The target was a bacterial carboxymuconolactone decarboxylase family protein.

Target sequence: MNEENLTNKERYARGIEKLKELSGGSETGGAGGEMVGWLNEIAPDVSKYAMEFVLGDVLSRPALGTKTREMLNIAVLTAIQAPIELKLHINCALAAGVTRDEVIEIISQQIVYVGFPIAINGLHAAKEVFDELDGKA

Starting nanobody, numbered sequentially along the chain: EVQLVESGGGVVQPGGSLRLSCAASGSYSDVYAMAWYRQAPGKQRELVALIADDGTTSSADSVKGRFTISRVNAKDTVYLQMNSLRPEDTALYYCYMYAEQGNRARAYWGQGTLVTVSS

The predicted pose of the binder on its target:
């Protein structure tokens, strides 16, 4: 995890492994695998950077567990209004054992710092994820 | 120029098996990943399975437990073993490689091999 001299290919492969972990050990990678799939098609360099740096380096650091990291990701992604990434990480959080009630609470708490409109946009993104999982989309 | 050549497509009955292969050739270096995509008629192209250089794999939920991607380490050849095939697996299957050429990483695509699953 704290590898100083990894090659880019090693970081990339570790990123794929982290992606599987974020999806509850699924071979598919879940929502993250779907994003990698279309991102590879339109912007493969961006996919590579995400695999190496985001997944392989930052999210693979041992100081925080996956569940904790995903709860923090939801809070930040709500605040910066990044709905595609927010929906991705809500899926990852659920796979890591964050409950739907906890997802709602994390986003609702952001009202304190970013106000109602931004938090409500986050809640809308969460509703879309829940509907997709329940077969309502 | 870099080329990816797919083979192994064909017509098979539901429940049957096929093995696709893809061989890379040309002037490239460090391979980061190879993958299979598919595009069914009227649908967008989707990632089916991916294999990183160290052998780490990922697969789409729709093929989980039925398709297995593998690679021969001494060659830039990737395989897709497709078992328990269903009519919804009918598609044009594309090989994909993400590798360096010169000092820049690039994506390469094959022309596709057709898989038809019908009774």
């Amino acid at each position: 995890m704290n590898e100083e001299n990894l090659t880019n290919k090693e970081r990339y492969a570790r990123g794929i492994e982290k992606l599987k972990e974020l999806s509850g050990g699924s071979e598919t990678g879940g929502a993250g695998g779907e994003m990698v799939g279309w991102l590879n098609e339109i912007a493969p360099d961006v996919s590579k950077y995400a695999m190496e740096f985001v997944l392989g380096d930052v999210l693979s650091r041992p100081a925080l567990g996956t569940k904790t990291r995903e709860m923090l990701n939801i809070a930040v992604l709500t605040a910066i209004q990044a709905p595609i990434e927010l929906k991705l990480h809500i899926n990852c959080a659920l796979a890591a054992g964050v409950t739907r009630d906890e997802v709602i609470e994390i986003i609702s708490q952001q009202i304190v710092y970013v106000g109602f409109p931004i938090a409500i946009n986050g809640l809308h993104a969460a509703k879309e994820v829940f509907d997709e999982l329940d077969g309502k989309a | 120029e870099v080329q990816l050549v797919e083979s192994g497509g064909g017509v098979v009955q539901p429940g049957g098996s096929l093995r696709l292969s893809c061989a890379a050739s040309g002037s490239y270096s460090d391979v980061y990943a190879m993958a299979w995509y598919r595009q069914a008629p009227g649908k967008q192209r989707e990632l089916v399975a991916l294999i990183a250089d160290d052998g780490t794999t990922s697969s789409a939920d729709s093929v989980k437990g039925r398709f297995t991607i593998s690679r021969v380490n001494a060659k830039d050849t990737v395989y897709l073993q497709m078992n328990s095939l269903r009519p919804e697996d009918t598609a044009l299957y594309y090989c994909y490689m993400y590798a360096e050429q010169g000092n820049r990483a690039r994506a390469y695509w094959g022309q596709g091999t057709l898989v038809t699953v019908s009774s």

Nothing here was measured, and every structure and outcome is a computed prediction.

## Mutant 1: A107F

The model suggested that A107F left affinity lower than before. The binder's Ala107, in CDR3, had rested against target Pro44, and with phenylalanine there, no reliable binding mode emerged. A large, rigid ring may have been hard to accommodate against that helix. The starting design remained the incumbent.

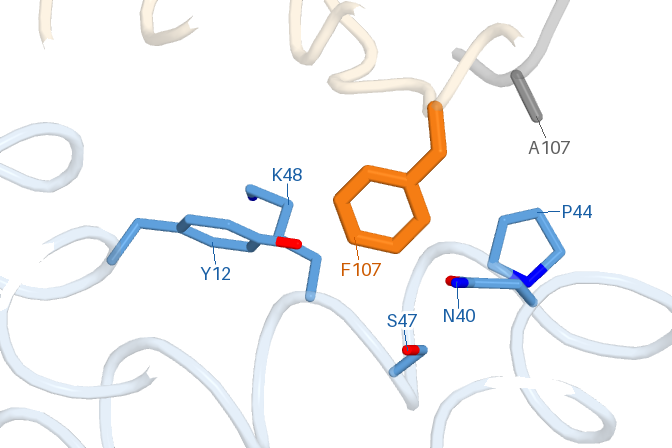
A107F near target Asn40, Pro44 and Lys48, with the old side chain in gray, the new one in orange and target residues in blue. These views use one predicted model apiece and draw its polar contacts as dashes; a bond that most other predictions lack is treated as absent in the text.

## Mutant 2: Y32W

Here was the deal with Y32W: it was predicted to bind better. In CDR1, Tyr32 had sat against target Asn8, Lys9, Tyr12 and Lys48. Tryptophan kept these partners, and its broader ring probably covered the tyrosine and the lysines' hydrocarbon stems more fully.

Elsewhere on the binder, the Val31 backbone gained a hydrogen bond to target Lys9, Ala52 met target Tyr12, and Arg104 formed a salt bridge with target Asp45, while Ala105 left target Lys48. This mutant became the incumbent.

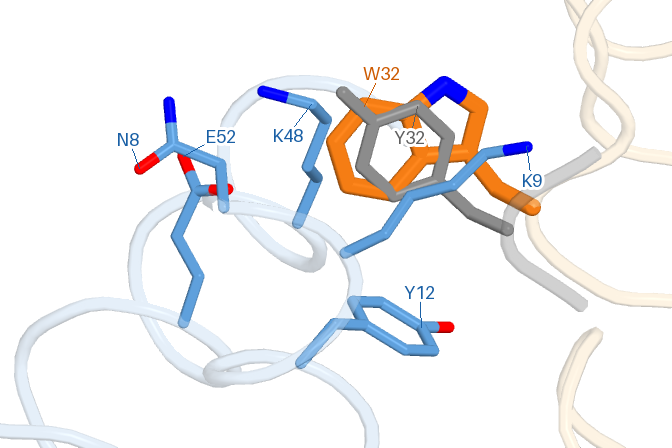
Y32W among target Asn8, Lys9, Tyr12 and Lys48.

## Mutant 3: W32K

The predicted effect of W32K on binding was strongly negative. The packing around the binder's Trp32 gave way to a complex that could not be modelled with confidence. Lysine lacked the flat ring and brought a positive charge toward target Lys9 and Lys48, both plausible handicaps. Trp32 stayed.

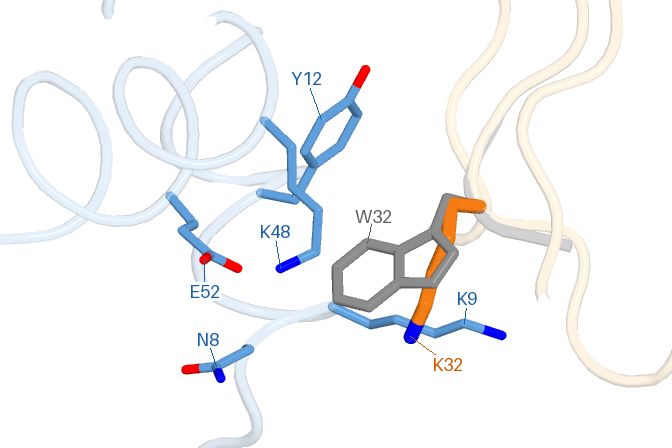
W32K laid onto the parent design's pose, near target Lys9, Tyr12 and Lys48.

## Mutant 4: Y98F

With Y98F, the modelled association seemed to hold. The CDR3 ring still lay against target Pro44 and Lys48, but removing its hydroxyl cost the hydrogen bond to target Asp45. Farther away, the binder's Ser59 gained a backbone hydrogen bond with target Thr28. The ring apparently mattered more than the hydroxyl, and the incumbent kept Tyr98.

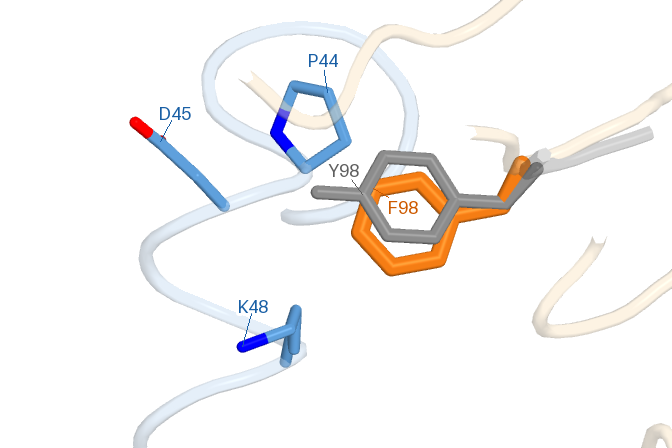
Y98F beside target Pro44, Asp45 and Lys48.

## Mutant 5: W32D

The model put affinity far lower after W32D and found no dependable pose. An acid might look like a good partner for target Lys9 and Lys48, but aspartate was probably too short and polar to replace the surface that Trp32 had laid against them and Tyr12. Since both charges had fared badly here, loss of the ring was the simpler explanation. The mutation was dropped.

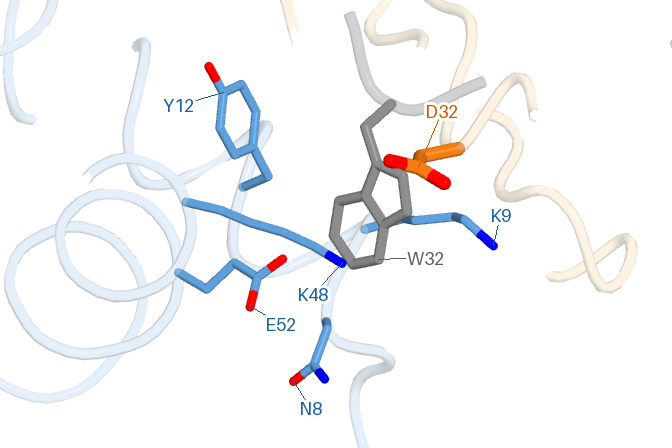
W32D near target Asn8, Lys9, Tyr12 and Lys48.

## Mutant 6: D54E

The D54E mutant was predicted to bind about as well as the incumbent. Asp54, in CDR2, had only grazed target Ala13, whereas the longer glutamate reached target Lys9. It packed there without forming a salt bridge, and keeping a negative charge near target Glu10 may have offset the added contact. Asp54 was retained.

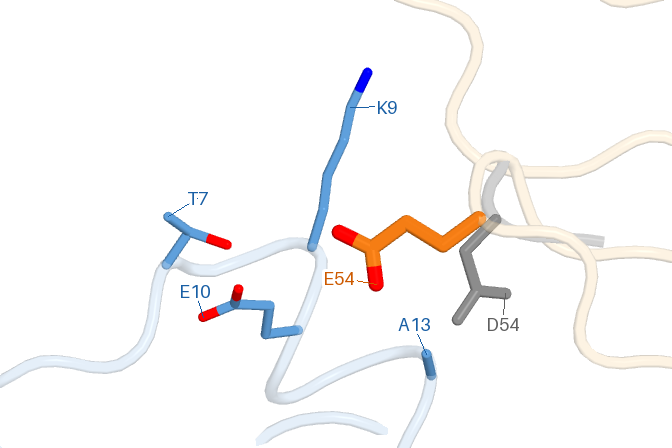
D54E beside target Lys9, Glu10 and Ala13.

## Mutant 7: W32S

The computed effect of W32S was sharply negative, with no trustworthy placement of the binder. Serine carried no charge, so repulsion could not account for this result. More likely, it left empty the space that Trp32 had filled between target Asn8, Lys9, Tyr12 and Lys48. The incumbent stood.

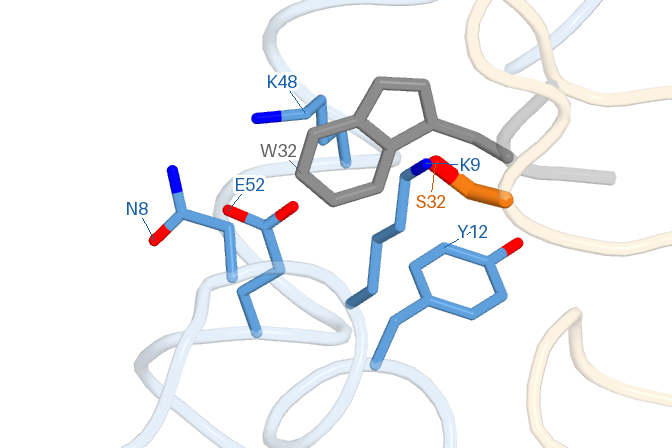
W32S near target Asn8, Lys9, Tyr12 and Lys48.

## Mutant 8: W32Q

With W32Q, the predicted association deteriorated badly, and again the pose was uncertain. Glutamine offered more reach than serine and could make hydrogen bonds, yet that evidently did not replace tryptophan's packing against target Tyr12 and its neighbors. Only aromatic side chains had supported a convincing interface at this position, and Trp32 remained.

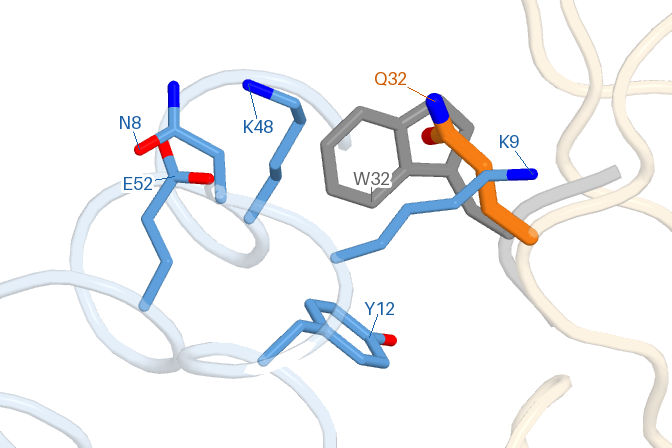
W32Q laid onto the parent design's pose, near target Asn8, Lys9, Tyr12 and Lys48.

## Mutant 9: Y98W

The model suggested that Y98W left affinity far lower than before. Tyr98 had fitted against target Pro44 and Lys48 while hydrogen bonding to Asp45, but tryptophan yielded no credible complex. Phenylalanine had given up that bond with little consequence, so the size or shape of the double ring was the likelier problem. The incumbent kept its tyrosine.

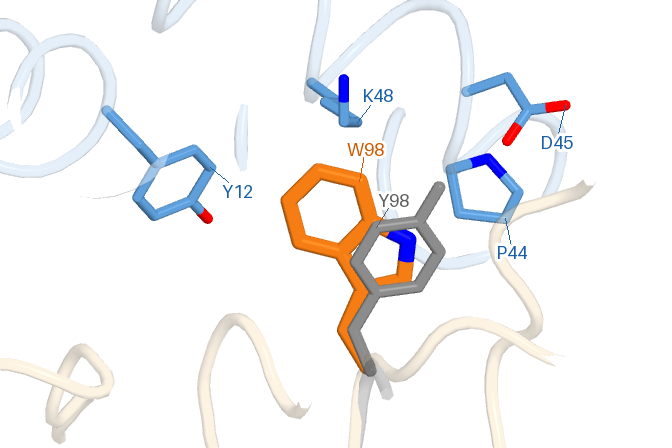
Y98W near target Pro44, Asp45 and Lys48.

## Mutant 10: D53R

As for D53R, it was expected to bind much worse. Asp53, in CDR2, had formed a salt bridge with target Lys9, and the arginine version could not be placed reliably. The swap removed a complementary charge and put a bulkier, positive group beside the lysine, which probably explained the loss. Asp53 stayed.

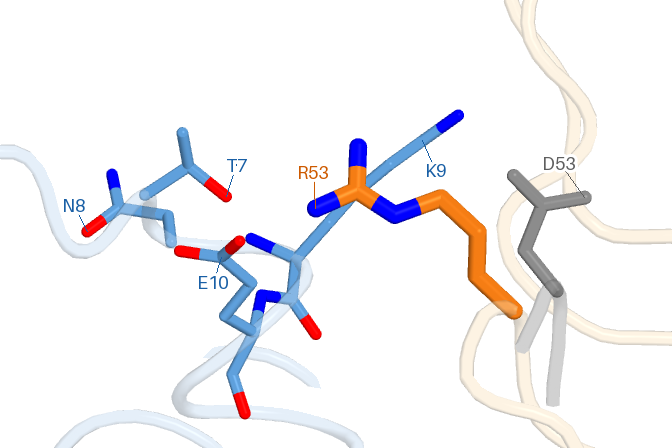
D53R laid onto the parent design's pose, near target Asn8, Lys9 and Glu10.

## Mutant 11: D54L

The predicted effect of D54L on binding was positive. Where aspartate had merely brushed target Ala13, leucine settled against target Lys9 and Glu10. Charged residues have hydrocarbon stems, and leucine could plausibly cover these without bringing another acid near Glu10, as glutamate had. The gain came despite the binder's Arg104 losing its salt bridge to target Asp45. The new incumbent carried Y32W and D54L.

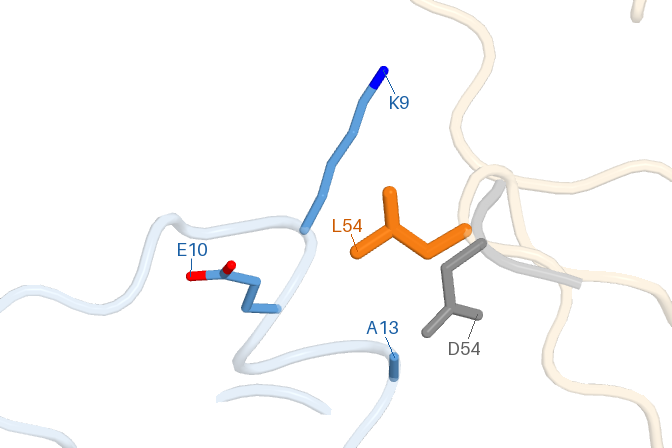
D54L beside target Lys9, Glu10 and Ala13.

## Mutant 12: A107I

With A107I, the computed association seemed to hold. Isoleucine touched target Pro44 just as alanine had. The binder's Tyr96 gained a hydrogen bond to the backbone of target Asn40, while Tyr37 lost its bond to that residue and Ala33 lost contact with target Tyr12. The site apparently tolerated a branched side chain better than phenylalanine, but offered no reward for it. Ala107 was kept.

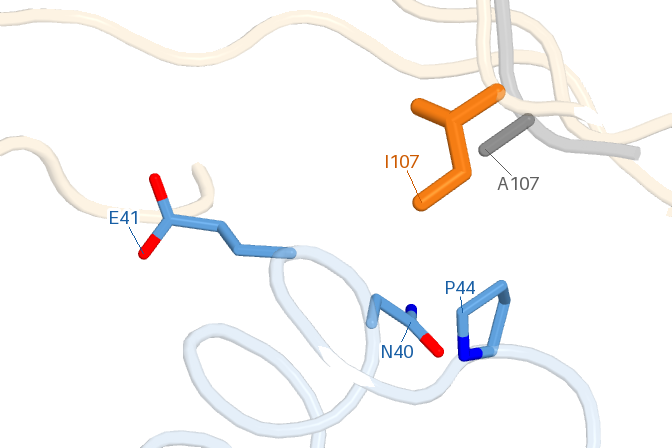
A107I beside target Asn40, Glu41 and Pro44.

## Mutant 13: S58L

The model suggested that S58L left affinity far higher than before. In the incumbent, Ser58 of CDR2 had leaned on target Lys20. Leucine kept that contact and also reached target Leu19, probably burying a hydrophobic patch that serine had left uncovered. Next door, the binder's Ser59 gained a backbone-to-backbone hydrogen bond with Gly29 in the adjoining target loop. S58L joined Y32W and D54L in the incumbent.

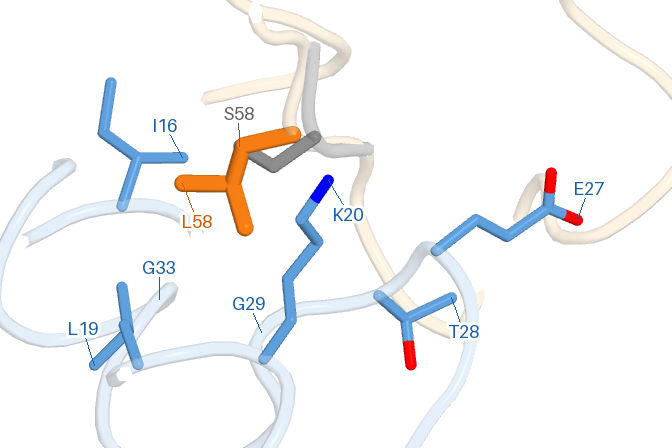
S58L near target Ile16, Leu19, Lys20 and Gly29.

## Mutant 14: L58Y

The story with L58Y was weaker predicted binding. Tyrosine kept leucine's contacts with target Leu19 and Lys20 and added Gly33, while the binder's Leu50 met target Ile16. However, the binder's Ser59 lost its backbone hydrogen bond with target Glu27, Leu54 came away from target Ala13, and Tyr37 from target Glu41. The larger ring may have nudged the binder out of its closer fit, and Leu58 was retained.

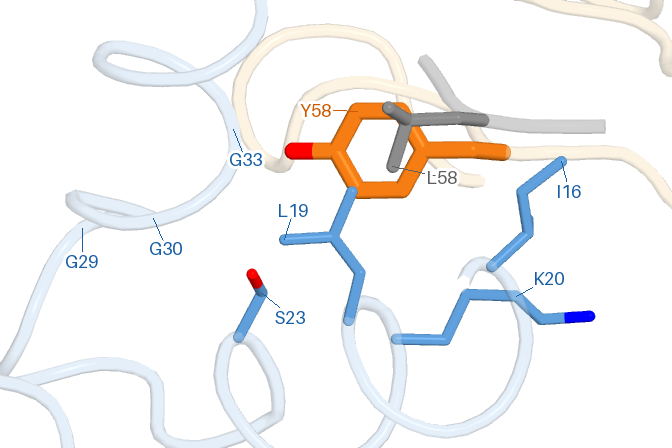
L58Y near target Leu19, Lys20 and Gly33.

## Mutant 15: L58D

The modelled effect of L58D was heavily negative. Aspartate still touched target Lys20, without a salt bridge, but lost Leu19. The binder's Ser59 lost its backbone hydrogen bonds with target Glu27 and Gly29, and its Asp61 lost a hydrogen bond to target Thr28, though it now touched Gly29. A short, charged group probably suited the hydrophobic patch poorly and loosened the grip on the neighboring loop. The incumbent was unchanged.

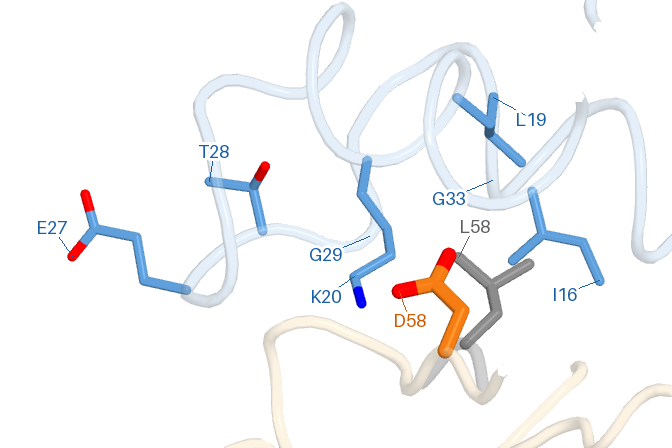
L58D near target Leu19, Lys20, Glu27, Thr28 and Gly29.

## Mutant 16: S59T

With S59T, the predicted association stayed about level. This CDR2 position kept its backbone hydrogen bond with target Glu27 but lost the one with Gly29. The binder's Asp61 gave up a bond to the target Gly30 backbone and gained packing on Thr28, while its Tyr96 bonded to the target Asn40 backbone. Because position 59 engaged through its main chain, an extra methyl presumably had little to offer. Ser59 stayed.

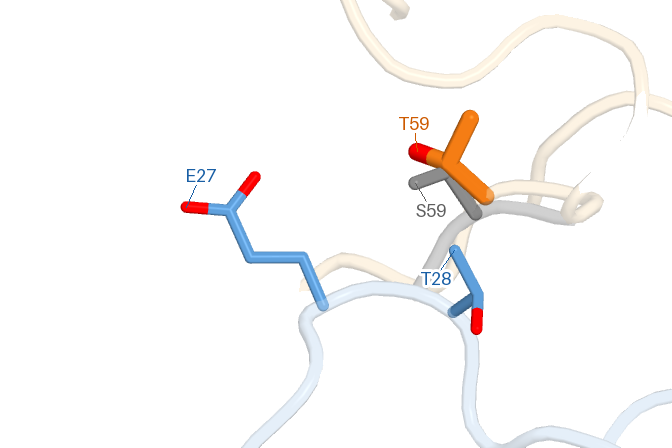
S59T beside target Glu27 and Thr28.

## Mutant 17: T56E

The model left affinity about where it was after T56E. Thr56, in CDR2, had rested on target Ile16 and Glu17. Glutamate kept those contacts and added Ala13, but made no salt bridge with nearby target Lys20. The contacts did not show why the extra reach brought no benefit, and the incumbent kept Thr56.

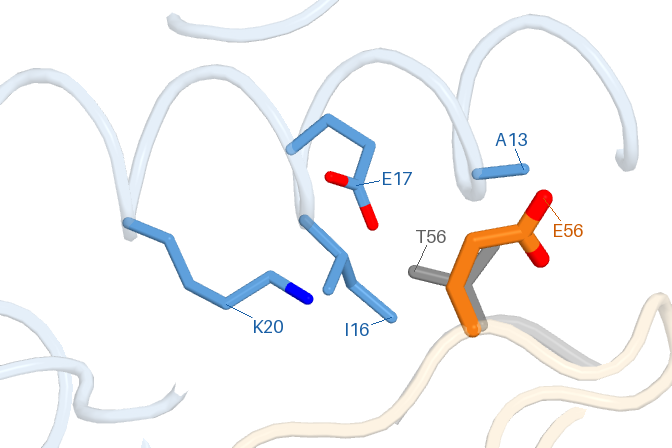
T56E near target Ala13, Ile16, Glu17 and Lys20.

## The overall best design

The best design combined Y32W, D54L and S58L. It had a confidently modelled interface and was predicted to bind far better than the starting nanobody.

Final sequence: EVQLVESGGGVVQPGGSLRLSCAASGSYSDVWAMAWYRQAPGKQRELVALIADLGTTLSADSVKGRFTISRVNAKDTVYLQMNSLRPEDTALYYCYMYAEQGNRARAYWGQGTLVTVSS

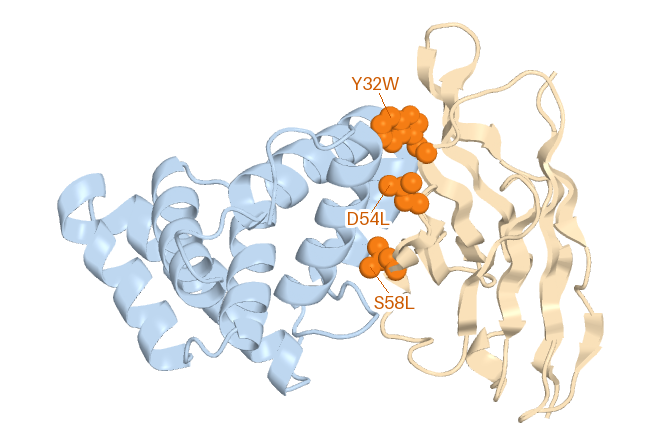
The whole final complex, with the target in pale blue, the binder in pale orange and the side chains that differ from the start as orange spheres.

## What this target wanted

The predictions favored a large aromatic at binder position 32, preferably tryptophan, against target Asn8, Lys9, Tyr12 and Lys48. They also favored leucine at 58 against target Leu19 and Lys20, which gave the largest computed gain, and leucine at 54 along target Lys9, Glu10 and Ala13. Both leucines showed that a charged target residue could offer a useful surface for nonpolar packing.

The binder's Asp30 and Asp53 paired with target Lys9, although only Asp53 was tested. In CDR3, the model preferred a single aromatic ring at 98 and alanine or isoleucine at 107, both against target Pro44. Positions 56 and 59 tolerated the substitutions tried, with the backbone of 59 and the nearby Asp61 holding the target loop from Glu27 to Gly30. The binder's Tyr37, Arg45, Leu47, Tyr96 and Trp109 covered target Gly37, Asn40 and Glu41, but were never varied.

The predictions argued against polar or charged replacements for the ring at 32, arginine at 53 and aspartate at 58. They also disfavored extra aromatic bulk where a smaller residue already fitted: tyrosine at 58, phenylalanine at 107 and especially tryptophan at 98.